Designing an antibody Fv against a Dinoroseobacter aggregation factor core

The target is an aggregation factor core from Dinoroseobacter, possibly a single domain of that protein. The site spans strands, loops and a helical stretch, mixing nonpolar and charged side chains.

Target sequence: MAIAFEESAPKDRFMIVYTGSCPLGPTEVVVDLDGSDGALVFDVAEGGPGVDVFQPVDVILGAEDIAAISEVKDGDRSVTIRFDRMMPMQHAAFTIDVDDTTGARPTVIAGAEINGAKARVLQAGGGVLEGTFGTDARARVAIPGCLS

Starting antibody: VH: QVQLQQSDAELVKPGASVKISCKASGYTFTDYIMHWAKQKPEQGLEWIGYIRIEKGTTKYNEKFKGKATLTADKSSSTAYMQLNSLTSEDSAVYFCKRQDESHWGQGTTLTVSS VL: DIQMTQSPASLSVSVGETVTITCRASENAFDLVAWYQQKQGKSPQLLVYAATELADGVPSRFSGSGSGTQYSLKINSLQSEDFGSYYCQHVYYFILTFGGGTRLEIK

Computed backbone of the complex, before any changes:
């Protein structure tokens, strides 16, 4: 499985892609910004007075196949995307603002700032599988072969 | 062993309809999307649409809306494509393809001739 | 919808030569690009998926590369069995888009 981070307007973008040859059962994908070079956090701003806005994560692709998304508070470092199953070449995308806390200028995050963050994949009855975002702004998680 | 076995070649008259089958074996039929593609002689591949086998929901390329209808029979592990109001432009080889990049049916040649 | 522009449309080359076929996506394809070989009268066969991943059983002389909007299939040291047609394919939430194809012929 691969998770890619990309700068995008108006918010930053994550793409989740499963490239295995068989379907997966219930699967959770976790993006964990802890350990990132930019000391990144999720930046989710509440709306002004009278606006009930706690919508930090917008699904832009694959909403039909996403079972749930964890709530994210401003300054949190992780988000969880749950799938009831994943088909080969299953992909989903969501947007959320990510803030670099190490620099003097809070700006749009270059891909290198996510280096060191983790992606985790959890399957029913399985252990935690993990990959690390590299300087190419990608984390690759090795998924075991097809199980019967 | 995964196999996608398509129905035999068809020779039909203009204005008729045809139903091409794709019988799946060697895997759990309901776990995958099934795609269909068209290839005219000496031309490239065109995506027709897909069916999500488990739910029976479909998505079509706009070019093929009203031309193609995708269905499936879970009990026989068979996907179907019906093509309506046939013209010579529908003469092509039609493929079924599983959503895993690696498994295609062998193709079904359709000839529409007066 | 993402358009896939494949080039060249045809090549006439000799055994032992190295060939590069390209596909340009109209938008970022996120490496969701596959490459197929098709022999005359047969169904397409997968060579590369996810832009760079070589499919099982495919000879190492085949390689995929690229990112963003630019993707390539490279065939090093062509063999006689490599002649045929080649297609790129993009997947966008299970919508498939094929490149126009490349016919690779023996010189």
């Amino acid at each position: 499985m691969a998770i890619a981070f990309e700068e995008s307007a108006p918010k930053d973008r994550f793409m989740i892609v499963y490239t295995g040859s068989c379907p997966l059962g219930p699967t959770e994908v976790v993006v964990d910004l802890d350990g990132s070079d930019g000391a990144l956090v999720f930046d989710v701003a509440e709306g002004g007075p009278g606006v009930d806005v706690f919508q930090p994560v917008d699904v832009i692709l694959g909403a039909e196949d996403i079972a749930a998304i964890s709530e994210v508070k401003d300054g949190d470092r992780s988000v969880t995307i749950r799938f009831d199953r994943m088909m080969p070449m299953q992909h989903a995308a969501f947007t959320i603002d990510v803030d670099d806390t190490t620099g003097a200028r809070p700006t749009v995050i270059a891909g290198a700032e996510i280096n060191g963050a983790k992606a985790r994949v959890l399957q029913a009855g399985g252990g935690v599988l993990e990959g690390t975002f590299g300087t190419d702004a990608r984390a690759r998680v090795a998924i075991p072969g097809c199980l019967s | 062993q995964v196999q996608l076995q398509q129905s035999d070649a068809e020779l039909v008259k203009p204005g008729a309809s045809v139903k091409i089958s794709c019988k799946a074996s060697g895997y759990t039929f309901t776990d995958y999307i099934m795609h269909w593609a068209k290839q005219k002689p000496e031309q490239g591949l065109e995506w027709i649409g897909y069916i999500r086998i488990e739910k029976g929901t479909t998505k079509y390329n706009e070019k093929f809306k009203g031309k193609a209808t995708l269905t499936a029979d879970k009990s026989s592990s068979t996907a179907y494509m019906q093509l309506n109001s046939l013209t010579s432009e529908d003469s092509a080889v039609y493929f079924c393809k599983r959503q895993d990049e690696s498994h295609w049916g062998q193709g079904t040649t359709l000839t529409v001739s007066s | 919808d993402i358009q896939m522009t494949q080039s060249p449309a045809s090549l006439s080359v000799s055994v032992g030569e190295t060939v590069t076929i390209t596909c340009r996506a109209s938008e970022n394809a996120f490496d969701l690009v596959a490459w197929y070989q098709q022999k005359q009268g047969k169904s397409p066969q997968l060579l590369v998926y996810a832009a760079t991943e070589l499919a099982d059983g495919v000879p190492s002389r085949f390689s995929g590369s690229g990112s963003g909007t630019q993707y390539s299939l490279k065939i090093n040291s062509l063999q006689s069995e490599d002649f045929g047609s080649y297609y790129c394919q993009h997947v966008y939430y299970f919508i498939l888009t094929f490149g126009g194809g490349t016919r690779l012929e023996i010189k």

Nothing here is measured by experiment; structures and binding effects alike are computational predictions. Antibody residues carry H: for the heavy chain or L: for the light chain, and unprefixed residues belong to the target. Numbering is sequential along each chain.

At the start, the heavy chain meets P23, the M87 to M89 stretch and the charged E64, D65 and R85. The light chain lies across M15, V17, L61 and H91, among others. Each variant is made from the incumbent, the best design so far, and compared with it.

1. Is replacing H:Y with I at position 32 and L:Y with N at position 49 deleterious to binding? No, it is predicted to be neutral, and the incumbent stays. H:I32 rests against P23 and P88 as the tyrosine does, suggesting that an aliphatic side chain can also cover these prolines. L:N49 gives up the packing on T19, but L:E53 gains a hydrogen bond there, while H:Q99 loses its bond to the P88 backbone.

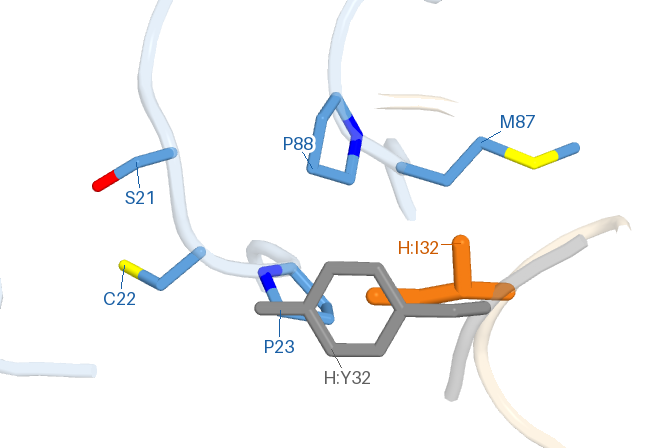
H:Y to I at position 32, with the old side chain gray, the new one orange, and target residues including P23 and P88 blue. Throughout, dashed lines are the polar contacts of just the one model drawn; only those that persist from model to model count as bonds in the text.

2. Is the variant with H:T to M at position 30 and L:D to W at position 31 a gain or a loss for binding? Seemingly neither; the prediction is a wash, and it is not kept. H:M30, like the threonine, only grazes R85. L:W31 trades a salt bridge with R138 for packing against A4 and R138, and the broad ring may repay the lost charge pair.

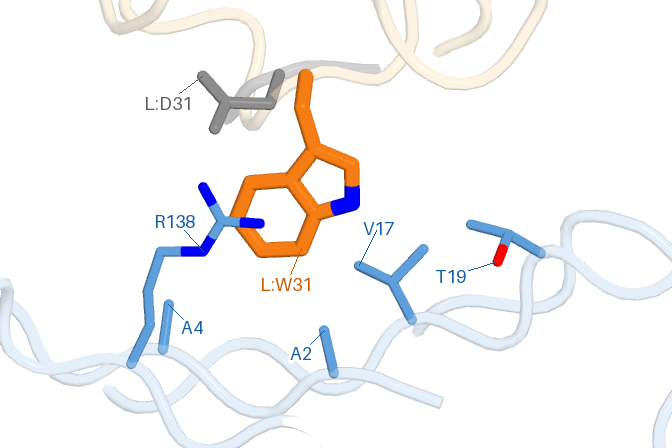
L:D to W at position 31, with target residues including A4 and R138.

3. The variant with H:Q to S at position 99 binds better than the incumbent: agree or disagree? Agree, it is predicted to bind better, and it becomes the incumbent. Serine loses the glutamine's hydrogen bond to the P88 backbone, and L:A50 leaves T19. In return, H:K55 forms a salt bridge with E64, H:D100 meets S21 and L:V91 meets M89. The smaller side chain may let the surrounding loops settle more favorably.

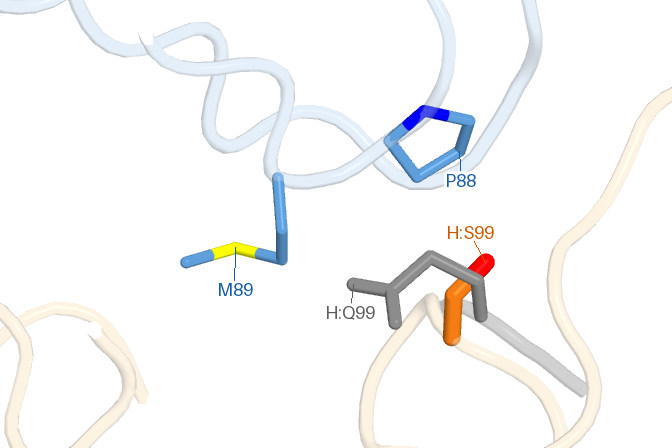
H:Q to S at position 99, with target P88 and M89.

4. Do H:R to I at position 52 and H:D to Y at position 100 compromise binding? Yes, predicted binding is severely compromised, so the incumbent stands. H:I52 touches M87 but cannot replace the arginine's salt bridges to E64 and D65, and H:K55 loses E64 too. H:Y100 lies against M89 instead of S21 and P88. Losing the charge pairs is a likely cause, though neither replacement is tested alone.

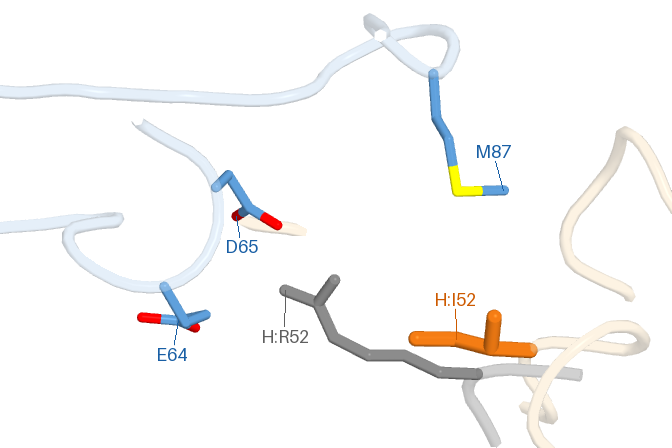
H:R to I at position 52, with target E64, D65 and M87.

5. Are L:Y to L at position 92 and L:Y to L at position 93 deleterious to binding? Yes, strongly so in the prediction, and both are dropped. The leucines still reach L61, and L:L93 keeps the backbone hydrogen bond to H91, but the packing of L:Y93 on G62 and H91 and its bond to D65 disappear. Contacts with E64, S21 and E6 vanish elsewhere, suggesting that removing both rings unsettles the wider interface.

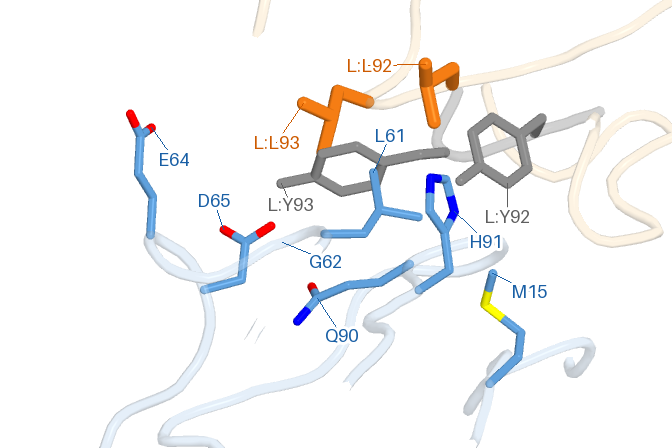
L:Y to L at positions 92 and 93, with target residues including L61, G62, D65 and H91.

6. Would you call H:R to S at position 98 with L:Y to F at position 49 a gain or a loss? Seemingly a loss in computed binding, leaving the incumbent in place. H:R98 only brushes S21, and serine makes no lasting contact. Either light-chain ring merely skims T19. These marginal contacts do not explain the result.

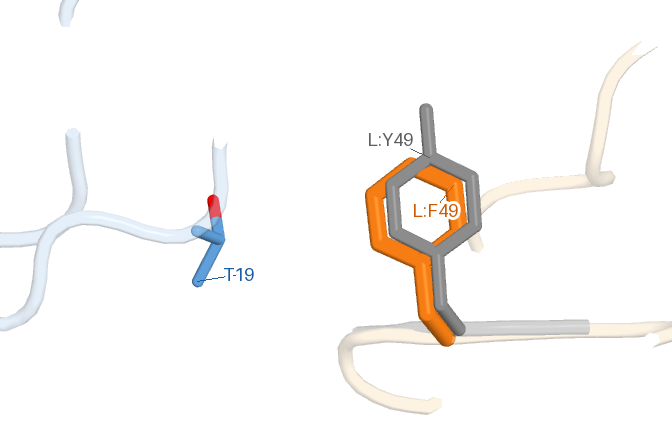
L:Y to F at position 49, with target T19.

7. The variant with L:V to F at position 91 is a better binder than the incumbent: agree or disagree? Disagree; it is predicted to bind far worse and is discarded. Phenylalanine keeps the valine's contact with M89 and adds H91, while L:N28 gains a hydrogen bond to E6. Those additions do not account for the loss, but the ring may be too bulky for this position.

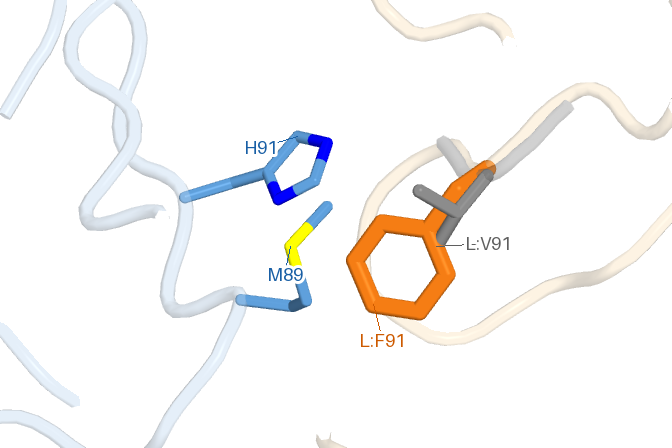
L:V to F at position 91, with target M89 and H91.

8. Does L:F to Q at position 30 compromise binding? No, modelled binding is intact, though the incumbent stays. L:F30 lies against E6 and M15 and hydrogen-bonds to R138 through its backbone. Glutamine loses that packing but still bonds to R138, so the ring appears dispensable here.

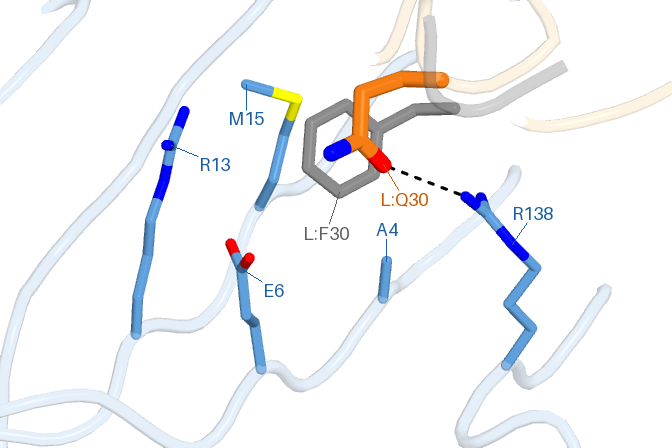
L:F to Q at position 30, with target residues including E6, M15 and R138.

9. Are L:N to T at position 28 and L:Y to D at position 92 deleterious to binding? Yes, they are predicted to be highly deleterious, and neither is kept. L:T28, like the asparagine, has only glancing contact with the target. L:D92 loses the tyrosine's packing on L61, and H:D100 leaves S21. Putting a short, charged group beside a nonpolar leucine is the likelier problem.

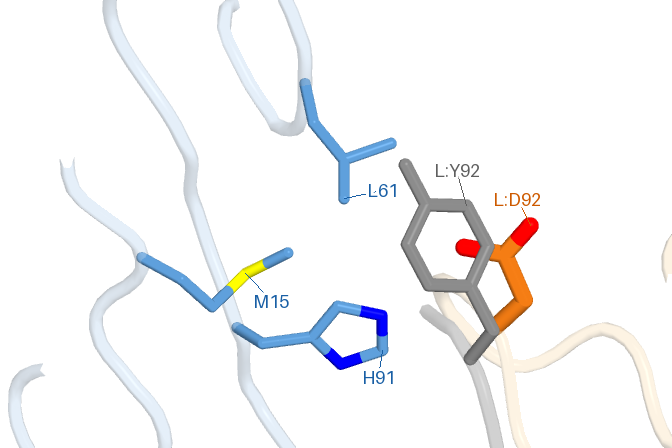
L:Y to D at position 92, with target M15, L61 and H91.

10. In your view, is H:Y to T at position 32 with H:I to R at position 33 a gain or a loss? Seemingly a large loss in predicted binding, so the incumbent holds. There, H:Y32 covers P23 and P88 and bonds to the S21 backbone, while H:I33 sits against M87. The variant cannot be placed reliably on the target, so its contacts are unknown. Arginine may suit the nonpolar M87 poorly, but that is conjecture.

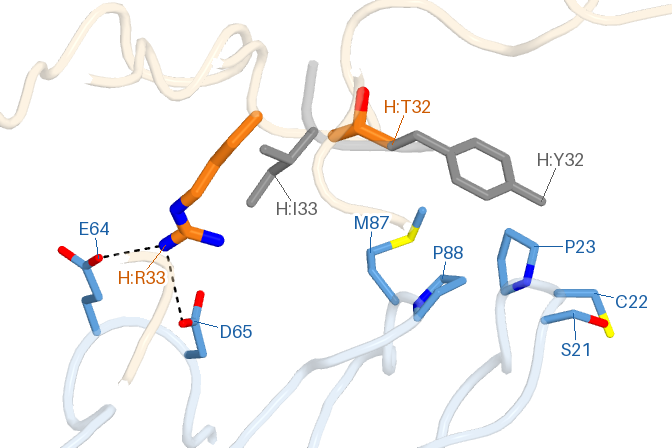
H:Y to T at position 32 and H:I to R at position 33, with target residues including S21, P23, M87 and P88.

11. The variant with L:Y to N at position 93 and L:F to Y at position 94 binds better: agree or disagree? Agree, its computed binding is better, and it takes over as incumbent. L:N93 retains L61 and H91 while losing G62 and D65. L:Y94 keeps the ring's packing on M87, M89 and Q90 and adds hydrogen bonds to the P88 and Q90 backbones. Elsewhere, H:R52 reaches M87 but nears the like-charged R85, and L:V91 eases off M89. The new hydroxyl plausibly helps, although its effect is not isolated.

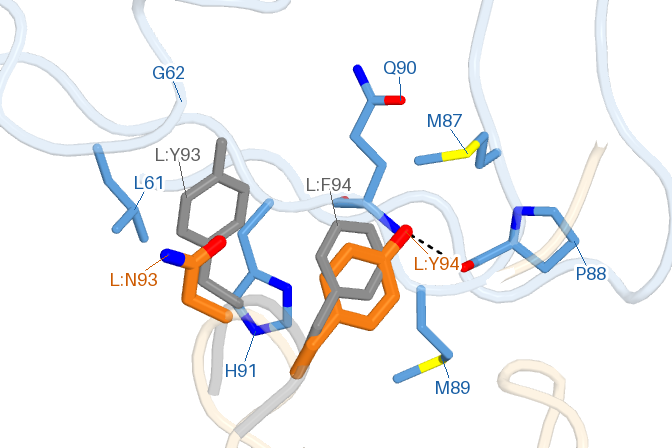
L:Y to N at position 93 and L:F to Y at position 94, with target residues including L61, P88, Q90 and H91.

12. Can you tell me if L:E to L at position 53 and L:Y to R at position 92 compromise binding? Yes, heavily, according to the prediction, and the incumbent remains. L:L53 exchanges a faint contact with R140 for packing on T19. L:R92 still touches L61, but H:R52 loses M87 and H:K55 loses E64. A flexible, charged side chain may be a poor substitute for the ring, and every variant lacking L:Y92 so far fares badly.

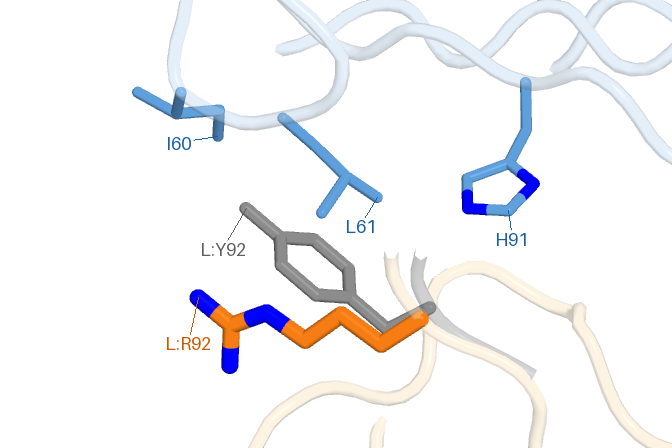
L:Y to R at position 92, with target I60, L61 and H91 and the old binder laid onto the new pose.

13. Are L:N to H at position 28 and L:V to F at position 91 deleterious to binding? Yes, the computed penalty is large, and the pair is set aside. L:H28 keeps the hydrogen bond to E6 and adds packing there. L:F91 presses on M89 and H91, which the valine now hardly reaches, while H:R52 loses M87 and H:K55 loses E64. Given variant 7, the phenylalanine is the stronger suspect.

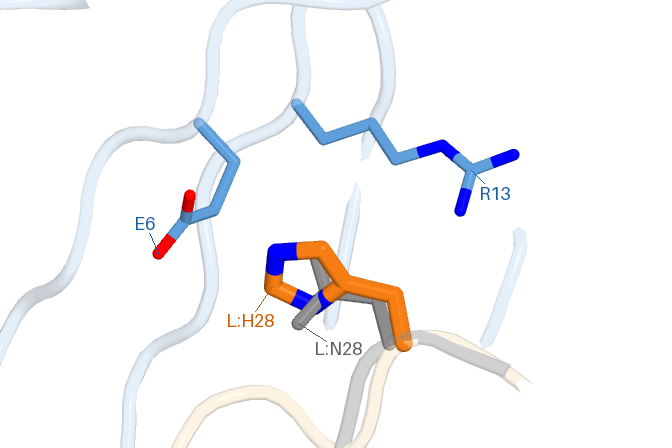
L:N to H at position 28, with target E6 and R13 and the old binder superimposed on the new pose.

14. Is L:V to F at position 91, alone on the present incumbent, a gain or a loss? Seemingly a large loss in modelled binding, so valine stays. Where valine only grazes M89 and H91, the ring packs against H91, as L:Y94 now does too. However, H:D31 and H:Y32 leave P23, and H:Y32 loses its bond to S21. The extra bulk may shift how the antibody sits, and it could suffice to explain variant 13.

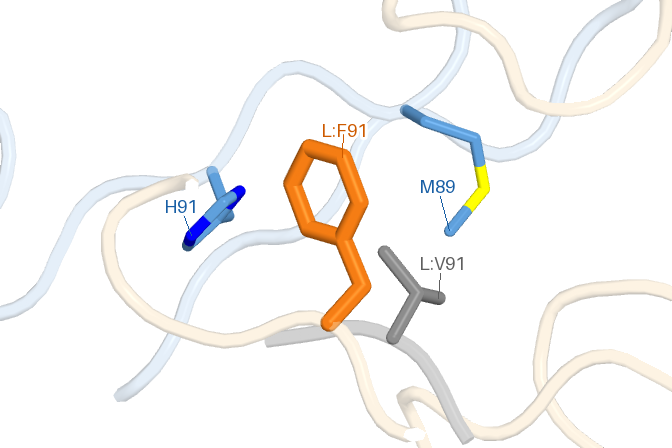
L:V to F at position 91, beside target M89 and H91.

15. The variant with L:N to R at position 28 and L:Y to R at position 94 beats the incumbent: agree or disagree? Disagree; it is expected to bind far worse and is not kept. L:R28 turns a hydrogen bond with E6 into a salt bridge. L:R94 pairs with E64 and D65, abandoning the tyrosine's packing and backbone bonds along M87 to Q90. The new charge pairs apparently cannot repay that loss, perhaps because H:R52 already serves those acids.

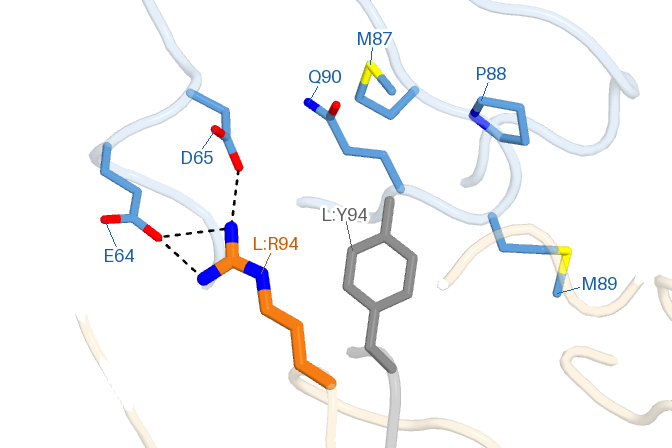
L:Y to R at position 94, with target E64, D65 and M87 through Q90.

16. Do H:R to Y at position 52 and L:Y to S at position 94 compromise binding? Yes, predicted binding falls sharply, and the incumbent is unchanged. H:Y52 touches and hydrogen-bonds to D65 but loses the arginine's salt bridges and M87 contact, while H:K55 moves its salt bridge from E64 to D65. L:S94 keeps none of the tyrosine's contacts along M87 to Q90. Either the missing charge or the missing ring could be responsible.

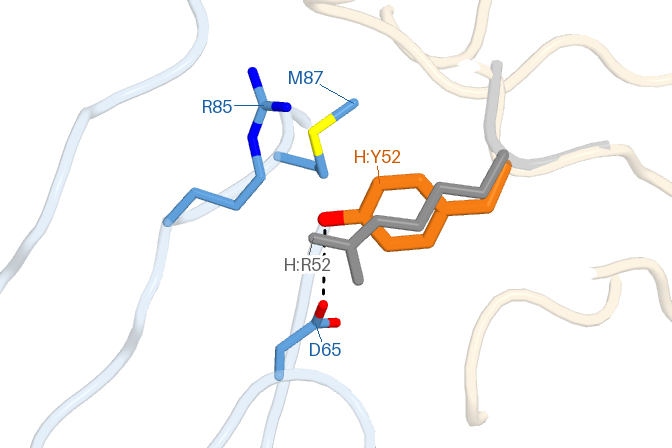
H:R to Y at position 52, with target D65, R85 and M87 and the old binder overlaid on the new pose.

17. Are H:E to L at position 101 and L:I to P at position 95 deleterious to binding? No, they are predicted to be advantageous, and both are adopted. H:L101 packs against M89 as the glutamate does, but a nonpolar side chain probably suits methionine better. Neither L:I95 nor L:P95 makes lasting target contact, though proline may stiffen the loop, so credit cannot be assigned. H:S99 and H:K55 gain bonds to the P88 and E64 backbones, respectively. Against this, H:K55 loses its salt bridge, L:F30 leaves M15, and L:D31 loses R140 and nears the like-charged D136.

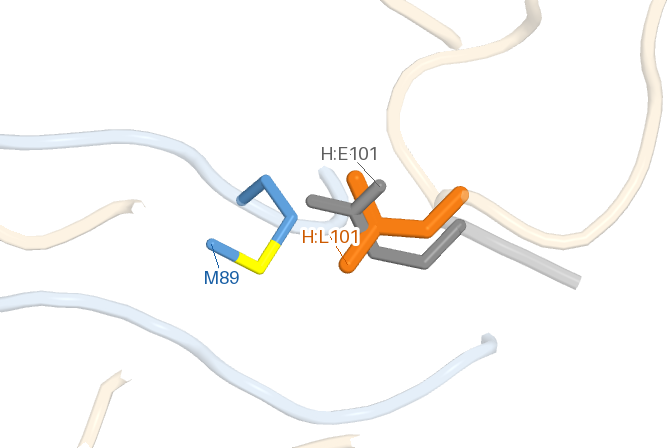
H:E to L at position 101, with target M89.

Variant 17 is the best design overall and is predicted to bind far better than the start. It carries the replacements H:S99, H:L101, L:N93, L:Y94 and L:P95, and its interface is modelled with confidence.

Final antibody: VH: QVQLQQSDAELVKPGASVKISCKASGYTFTDYIMHWAKQKPEQGLEWIGYIRIEKGTTKYNEKFKGKATLTADKSSSTAYMQLNSLTSEDSAVYFCKRSDLSHWGQGTTLTVSS VL: DIQMTQSPASLSVSVGETVTITCRASENAFDLVAWYQQKQGKSPQLLVYAATELADGVPSRFSGSGSGTQYSLKINSLQSEDFGSYYCQHVYNYPLTFGGGTRLEIK

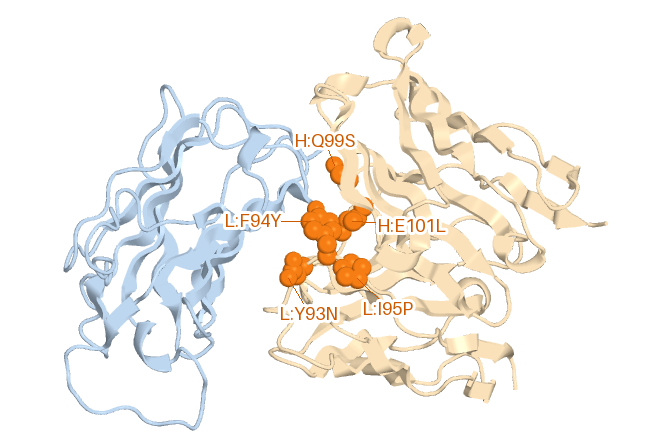
The whole final complex, with the target pale blue, the binder pale orange and the side chains that differ from the start as orange spheres.

On the heavy chain, the predictions favor a positive H:R52 facing E64 and D65, with acidic H:D31 and H:E54 facing R85. They also favor nonpolar cover for the target's prolines and methionines: H:Y32 on P23 and P88, where isoleucine also appears tolerated, H:I33 on M87, and probably H:L101 on M89.

On the light chain, they favor tyrosines at positions 92 and 94, although that evidence comes from paired replacements and the rings' partners shift between models. In the final complex, L:Y92 lies against A4, E6 and M15, while L:Y94 meets L61 and hydrogen-bonds to H91. L:F30 and L:D31 appear more forgiving.

The clearest evidence, from single replacements, favors small side chains near P88 and M89, namely H:S99 and L:V91. The predictions argue against a bulky ring in place of L:V91, against charged or small residues in place of L:Y92 or L:Y94, and against removing the charge of H:R52, even when the replacement makes new contacts of its own.